# Nanobody mutations against the RecX family transcriptional regulator of Oenococcus oeni

Target, the O. oeni RecX family transcriptional regulator: RLKDEKYLDDKIYAENFVRTQANLQAAGPLVISQKLKLVGIPNTDIEAALAVYETNDQMENALSLAEKYQKHYSKNSIIKQKQKINQALYTKGYDSDLIKATIDKLVFEEDNKQQLE

Starting nanobody (both chains are numbered sequentially): QVQLQESGGGLVMTGGSLRLSCAVSGRISSIRAVAWFRQAPGKEREFVSGMKLKHGFTYSADSVKDRFTISRDKTKNTVYLQMNSLKPEDTAVYYCAAMEKYIVGSYYDPGDYDYWGQGTQVTVSS

Co-folded model of the target and the binder:
């Protein structure tokens, strides 16, 4: 019974790390990948773990962050708000295509209804 | 604290359509996702389609992705599953489920859902 438990531990660790970073920090996949590489997780396990972080979950996290940044920059012009949000999302580890799609969905109205959306 | 009630099941011919409804009541504001699962006789309960409620992003199993559409009516606190091009293999009891704490990648697992409806039978005949 050689090292099946060790390989499973790396895969479980990586998947849990992705879930924790995505759920608690709203971190993008590029930052999550970098952190996993730093702790020595093999690239194949990183790729497998990141598969649980599907595009729709990334978009929801990015959009939730963008809404918070929008409030923070509410006194700036809309153009400057978009620029600051773009840079903040890059820093959180989201790629440029997802950031562009996120900003395109952004609206300046907060406090959606308490109903099912 | 949250109640789910499915309706709209029944018998339909292959190629037909049905729309299932899931009425959500109770502490609706605590819910982060609603999903449909199904269970055929002798099989495990499997994910069909789900929706994250904050922004309305949707998820569907590959087997139904092009045929089933999940939607909602915010004024009625109701989630719908529109099932088109039905096949005999879609025959199952369909359940609505709700999740309070959404965890990335967990929407496929029935064990991560906190509330369940009673189920509604869908039967697709040849």
């Amino acid at each position: 019974r050689l090292k099946d438990e060790k390989y499973l531990d790396d895969k479980i660790y990586a998947e849990n790390f992705v879930r924790t970073q995505a759920n608690l920090q709203a971190a993008g996949p590029l930052v999550i990948s970098q952190k996993l590489k730093l702790v020595g997780i093999p690239n194949t396990d990183i790729e497998a773990a990141l598969a649980v972080y599907e595009t729709n979950d990334q978009m929801e996290n990015a959009l939730s962050l963008a809404e918070k940044y929008q409030k923070h920059y509410s006194k700036n012009s809309i153009i400057k708000q978009k620029q600051k949000i773009n840079q903040a999302l890059y820093t959180k580890g989201y790629d440029s295509d997802l950031i562009k799609a996120t900003i395109d969905k952004l609206v300046f109205e907060e406090d959606n209804k308490q109903q099912l959306e | 604290q949250v109640q789910l009630q499915e309706s709209g099941g029944g018998l339909v011919m292959t190629g037909g359509s049905l729309r299932l409804s899931c009425a959500v009541s109770g502490r609706i504001s605590s819910i982060r996702a609603v999903a449909w699962f199904r269970q055929a006789p002798g099989k495990e309960r499997e994910f069909v389609s789900g929706m994250k409620l904050k922004h309305g992003f949707t998820y569907s199993a590959d087997s139904v992705k092009d045929r089933f559409t999940i939607s909602r009516d915010k004024t009625k606190n109701t989630v719908y599953l529109q099932m088109n091009s039905l096949k005999p293999e879609d025959t199952a009891v369909y359940y609505c489920a709700a999740m309070e704490k959404y965890i990335v990648g967990s929407y496929y697992d029935p064990g991560d859902y906190d509330y369940w409806g009673q189920g509604t039978q869908v039967t697709v005949s040849s």

All structures and binding outcomes here are computational predictions, and none has been measured.

## Trial 1: F57R

F57, in the binder's CDR2, rests against target N56, M59, E60 and K105. The predicted outcome of F57R is a large loss of binding, so the starting design is retained. The variant cannot be placed reliably on the target. Although arginine could pair with target E60, it probably cannot replace a flat, nonpolar ring lying across these side chains.

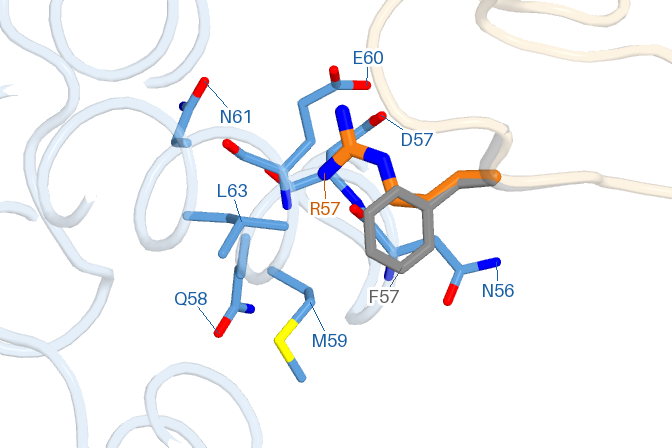
F57R laid onto the earlier design's pose near target N56, M59, E60 and L63, with the old side chain gray, the new one orange and target residues blue. In every panel, a dashed line is a polar contact in that particular model; only those that persist from model to model count as bonds in the text.

## Trial 2: K52Y

Binder K52, in CDR2, forms salt bridges with target D57 and E60 and lies against the latter. With K52Y, predicted binding goes down, and the mutation is dropped. Tyrosine still touches target E60 and hydrogen-bonds to target D57, whose backbone gains a bond from binder Y59. However, both salt bridges disappear, as does the bond from binder K54 to target S64. The rigid ring may fit poorly here and displace its neighbors.

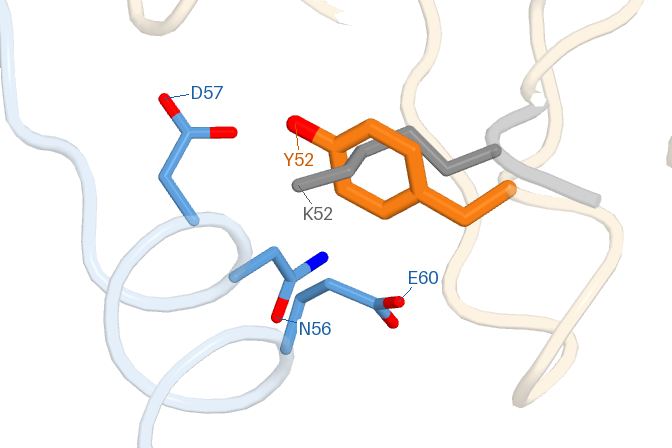
K52Y beside target N56, D57 and E60.

## Trial 3: S29Q/S106D

Binder S29, in CDR1, has no persistent target contact, while S106, in CDR3, only grazes target R19. Set against the best design so far, S29Q/S106D is predicted to bind less well and is discarded. Q29 remains off the interface, and D106 forms a salt bridge with target R19. Meanwhile, binder K52 loses its salt bridge to target E60, and binder Y59 loses its contact with target N56 and its hydrogen bond to target D57. These CDR2 losses may outweigh the new ion pair.

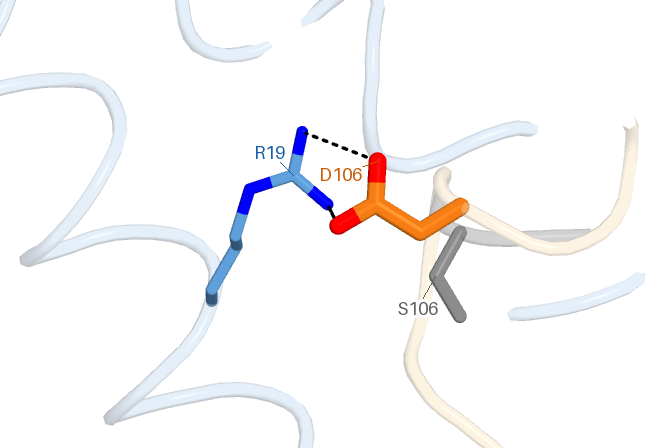
S106D beside target R19.

## Trial 4: F57M/Y102F

Binder F57 spans target N56, M59, E60 and K105, and Y102, in CDR3, both touches and hydrogen-bonds to target D57. F57M/Y102F makes predicted binding weaker and is not kept. M57 retains only target M59, F102 touches target D57 without bonding to it, and the salt bridge from binder K52 to target E60 is lost. Reduced coverage and the missing hydroxyl are both plausible causes.

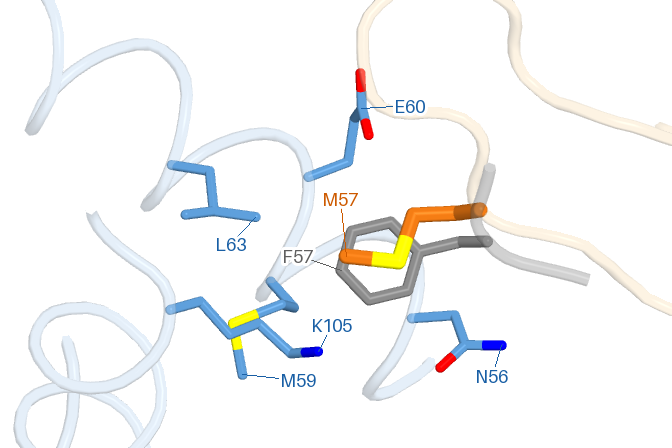
F57M among target N56, M59, E60, L63 and K105.

## Trial 5: Y102K/I103E

In the binder's CDR3, Y102 bonds to target D57, and I103 lightly contacts target R19 and N23. For Y102K/I103E, the computed call is greatly weakened binding, leaving the starting design in place. No dependable bound arrangement emerges. The new charges appear complementary to target D57 and R19, but flexible, strongly hydrated side chains may be poor substitutes for the shape of tyrosine and isoleucine.

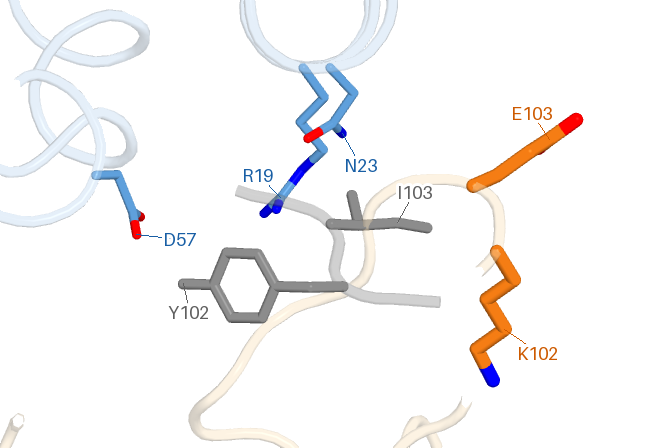
Y102K/I103E laid onto the earlier design's pose near target R19, N23 and D57.

## Trial 6: A33V

Binder A33, in CDR1, makes no lasting contact with the target. The predicted outcome of A33V is a gain in binding, and this variant becomes the best design so far. V33 also stays clear of the target, so contacts do not explain the result. The larger side chain might support the binding loops from within the nanobody.

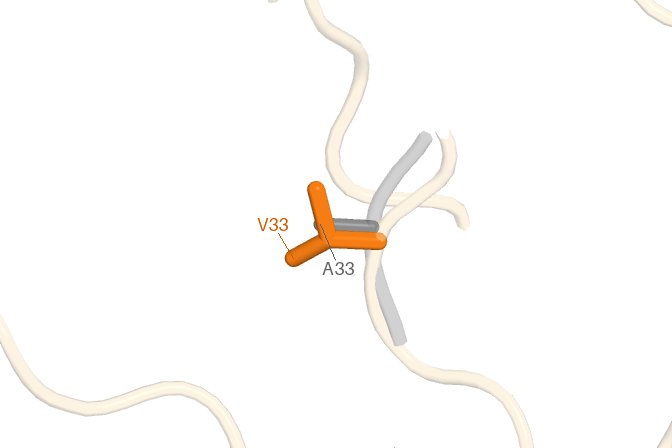
A33V, with no target residue close enough to be drawn.

## Trial 7: F57W/G105R

Binder F57 covers the patch around target M59, while G105, in CDR3, skims target R19, V52 and D57. With F57W/G105R, predicted binding falls sharply, and the A33V design stands. The binder's position becomes uncertain. Tryptophan may be too large for its patch, or arginine may crowd CDR3 and repel target R19.

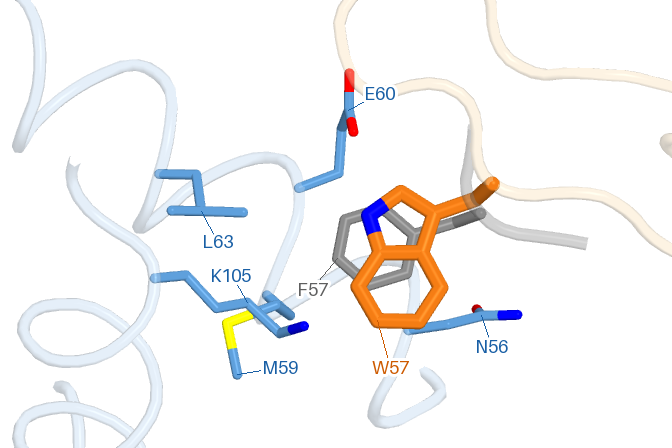
F57W near target N56, M59, E60, L63 and K105.

## Trial 8: G105E/S106G

Binder G105 and S106 both brush target R19, and G105 also approaches target V52 and D57. Compared with the best design so far, G105E/S106G is far inferior in predicted binding and is set aside. The model yields no trustworthy complex. Position 105 may need glycine's small size or backbone freedom, although the new glycine at 106 could also loosen the loop.

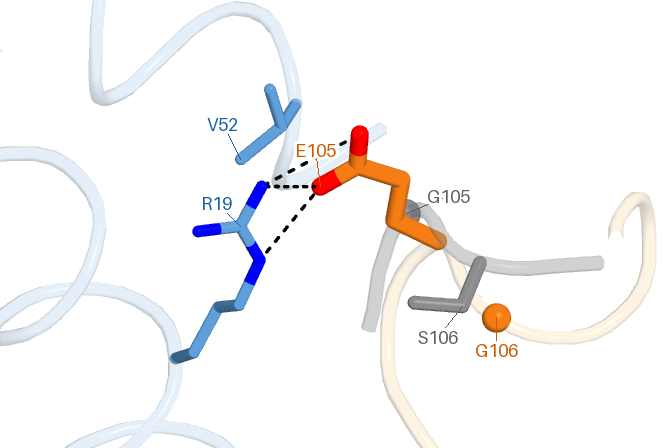
G105E/S106G near target R19 and V52.

## Trial 9: Y59D

Binder Y59, in CDR2, lies against target N56 and D57 and hydrogen-bonds to the latter. Y59D makes predicted binding much weaker and is rejected. Aspartate loses these contacts and sits close to the like-charged target E54. Binder F57 gains contact with target L63, but target E60 loses its interactions with binder K52 and a backbone hydrogen bond with binder H55. Removing the ring and adding negative charge to an acidic surface probably both contribute.

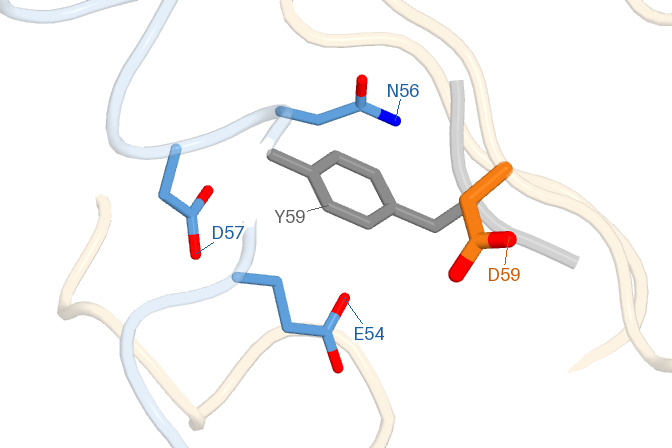
Y59D near target E54, N56 and D57.

## Trial 10: Y59S/G105E

Binder Y59 engages target N56 and D57, and G105 lies just within reach of target R19, V52 and D57. The computed call for Y59S/G105E is a severe weakening of binding, so neither mutation is adopted. No reliable binding mode is found. Serine is probably too short to reproduce the tyrosine contacts, but G105E also appears in trial 8 and could account for the loss itself.

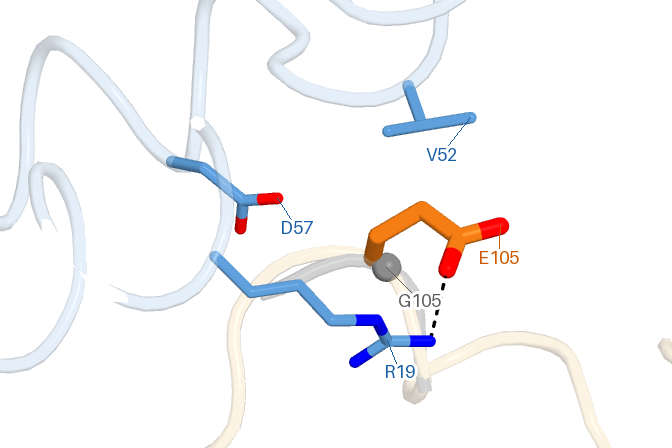
G105E near target R19, V52 and D57.

## Trial 11: K52R/F57N

In the binder's CDR2, K52 pairs with target D57 and E60, and F57 contacts target N56, M59, E60 and K105. The predicted outcome of K52R/F57N is a loss of binding, and the A33V design remains the best so far. R52 still touches target E60 but keeps only the salt bridge to target D57. N57 touches and hydrogen-bonds to target E60 while giving up the ring's other partners. One added polar bond seems insufficient to repay those losses.

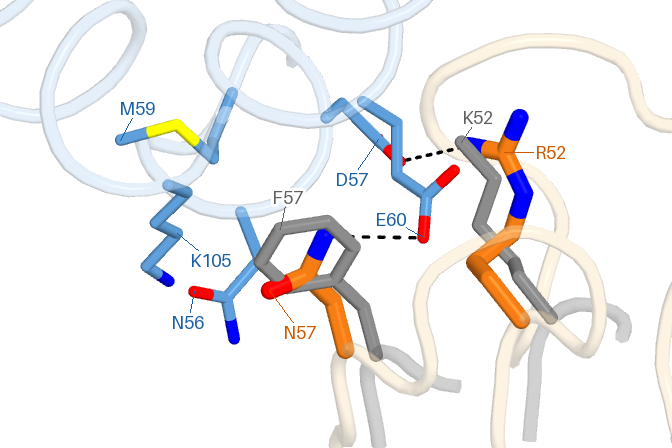
K52R/F57N among target N56, D57, M59, E60 and K105.

## Trial 12: Y102G

Binder Y102 presents its ring and hydroxyl to target D57. With Y102G, predicted binding drops steeply, and the mutation is discarded. Glycine leaves target D57 and merely grazes target N23. New contacts link binder F57, G105 and Y108 to target L63, R19 and E54, respectively, while those from binder I103 to target R19, binder Y107 to target E54, and binder H55 to target E60 through the backbone disappear. This rearrangement suggests that tyrosine both grips the target and positions CDR3.

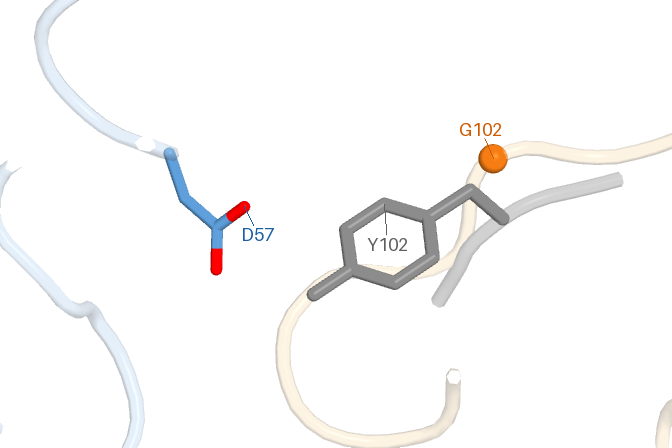
Y102G beside target D57.

## Trial 13: K54R/G105D

Binder K54, in CDR2, hydrogen-bonds to target S64, while G105 has only marginal contact with target R19, V52 and D57. Measured against the best design so far only in the model, K54R/G105D binds far less well and is not kept. R54 preserves the bond, packs against target S64 and adds a salt bridge to target E67. D105 pairs with target R19 and touches target V52, but approaches the like-charged target E54. Binder F57 reaches target L63, yet backbone hydrogen bonds from binder V104 to target R19 and binder H55 to target E60 are lost. Repulsion and loop distortion at 105 are plausible causes, although neither mutation is tested alone.

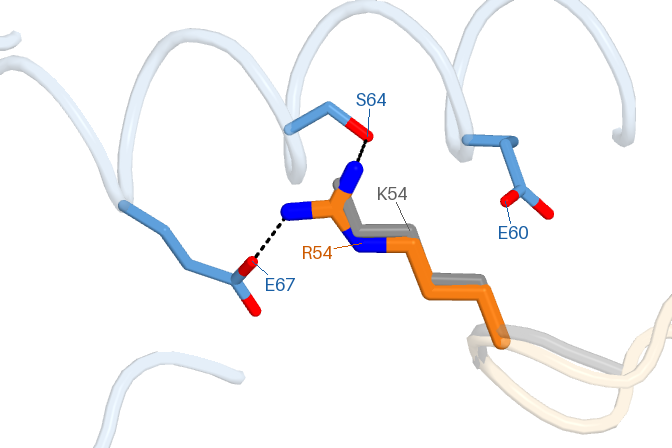
K54R beside target E60, S64 and E67.

## Trial 14: F57W/S106D

Binder F57 sits on target N56, M59, E60 and K105, and S106 faintly contacts target R19. F57W/S106D makes predicted binding much weaker, leaving the A33V design in place. The variant has no convincing placement on the target. Both tryptophan variants share this result, consistent with an oversized ring, but S106D also accompanies a loss in trial 3.

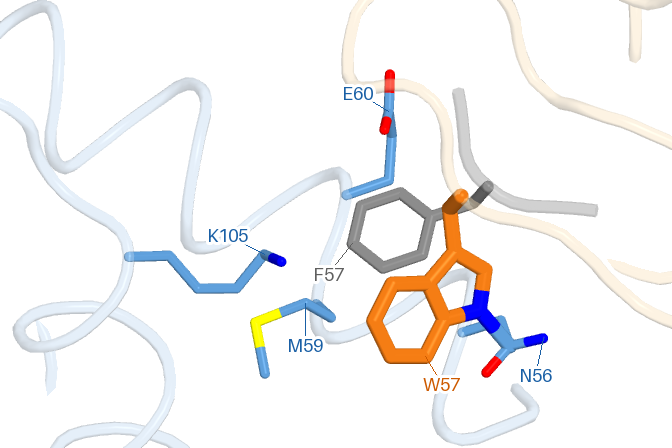
F57W near target N56, M59, E60 and K105.

## Trial 15: Y108K/D109N

Binder Y108 and D109, in CDR3, make no consistent target contacts. The computed call for Y108K/D109N is improved binding, and both mutations join A33V in the best design so far. K108 just reaches target E54, while N109 stays off the interface. Direct contacts explain little, but adding a positive charge and removing a negative one may suit the acidic surface around target E54 and D57.

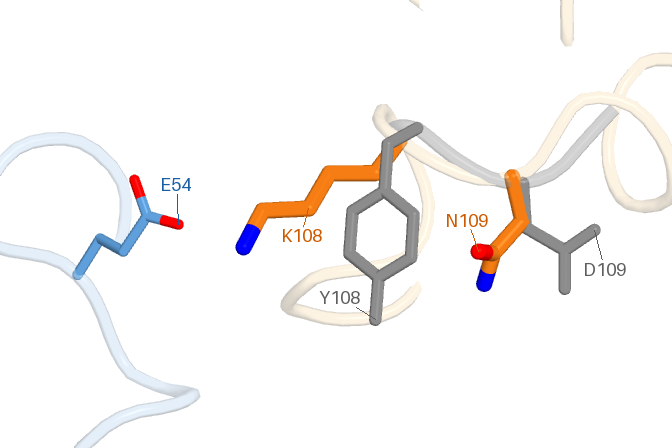
Y108K/D109N near target E54.

## Trial 16: K52L/V104I

Binder K52 forms salt bridges with target D57 and E60. Binder V104, in CDR3, makes backbone hydrogen bonds to target R19 and N23 and nestles against target A22, V52, Y53 and D57. The predicted outcome of K52L/V104I is a gain in binding, and both mutations are carried forward. L52 gives up the salt bridges but still lies against target E60. I104 keeps the valine's interactions and extends its packing to target R19 and N23. Binder I103 loses contact with target R19, and binder H55 loses its backbone bond to target E60. Better filling of the site around 104 may explain the gain, though the two contributions cannot be separated. The salt bridges at 52 appear dispensable in this combination.

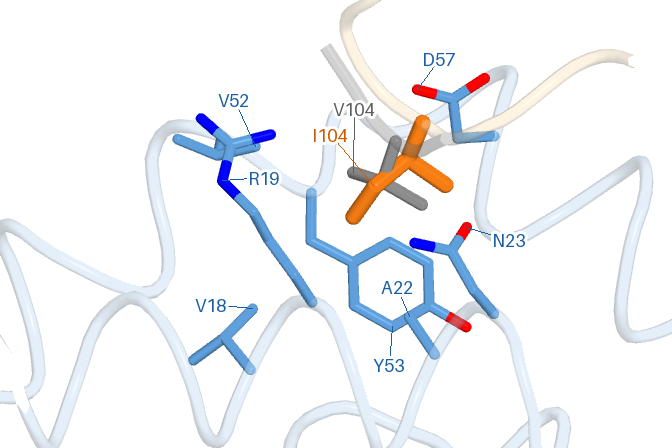
V104I among target V18, R19, A22, N23, V52, Y53 and D57.

## The final design and what the target favors

The best design overall carries A33V/K52L/V104I/Y108K/D109N. It has a confidently modelled interface and is predicted to bind far better than the starting nanobody.

Final sequence: QVQLQESGGGLVMTGGSLRLSCAVSGRISSIRVVAWFRQAPGKEREFVSGMLLKHGFTYSADSVKDRFTISRDKTKNTVYLQMNSLKPEDTAVYYCAAMEKYIIGSYKNPGDYDYWGQGTQVTVSS

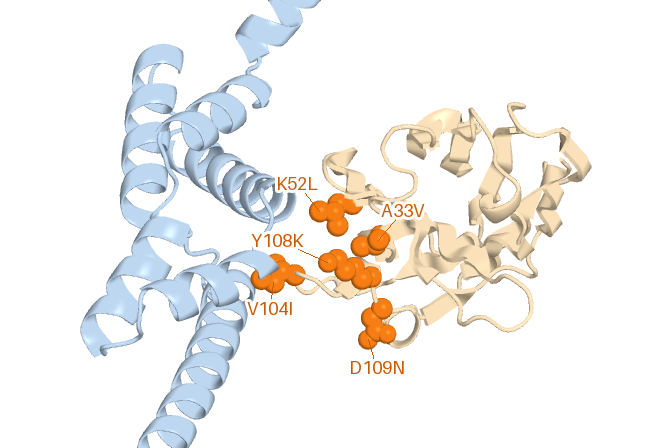
The final complex, with the target pale blue, the binder pale orange and side chains that differ from the start as orange spheres.

Along the target helix spanning N56 to E67, the predictions favor phenylalanine at binder position 57, covering target N56, M59, E60, L63 and K105. They also favor tyrosines at binder positions 59 and 102, each offering a ring and a hydrogen bond to target D57. Binder K54, H55, T58 and Y107 supply further hydrogen bonds, to target S64, E60 and E67, N56, and E54, respectively.

At binder position 104, the predictions favor a branched nonpolar side chain between target A22, V52 and Y53, with its backbone bonded to target R19 and N23. Isoleucine serves well there alongside leucine at 52. Valine at 33 and a more positive charge at 108 and 109 are also favored despite little direct contact.

The predictions argue against replacing the binder's rings at 57, 59 and 102, placing tyrosine at 52, or bringing acidic groups near target E54. Every variant with a charged residue in place of binder G105 fares much worse, though each carries a second mutation. New salt bridges appear to be a poor trade when they cost existing packing or hydrogen bonds.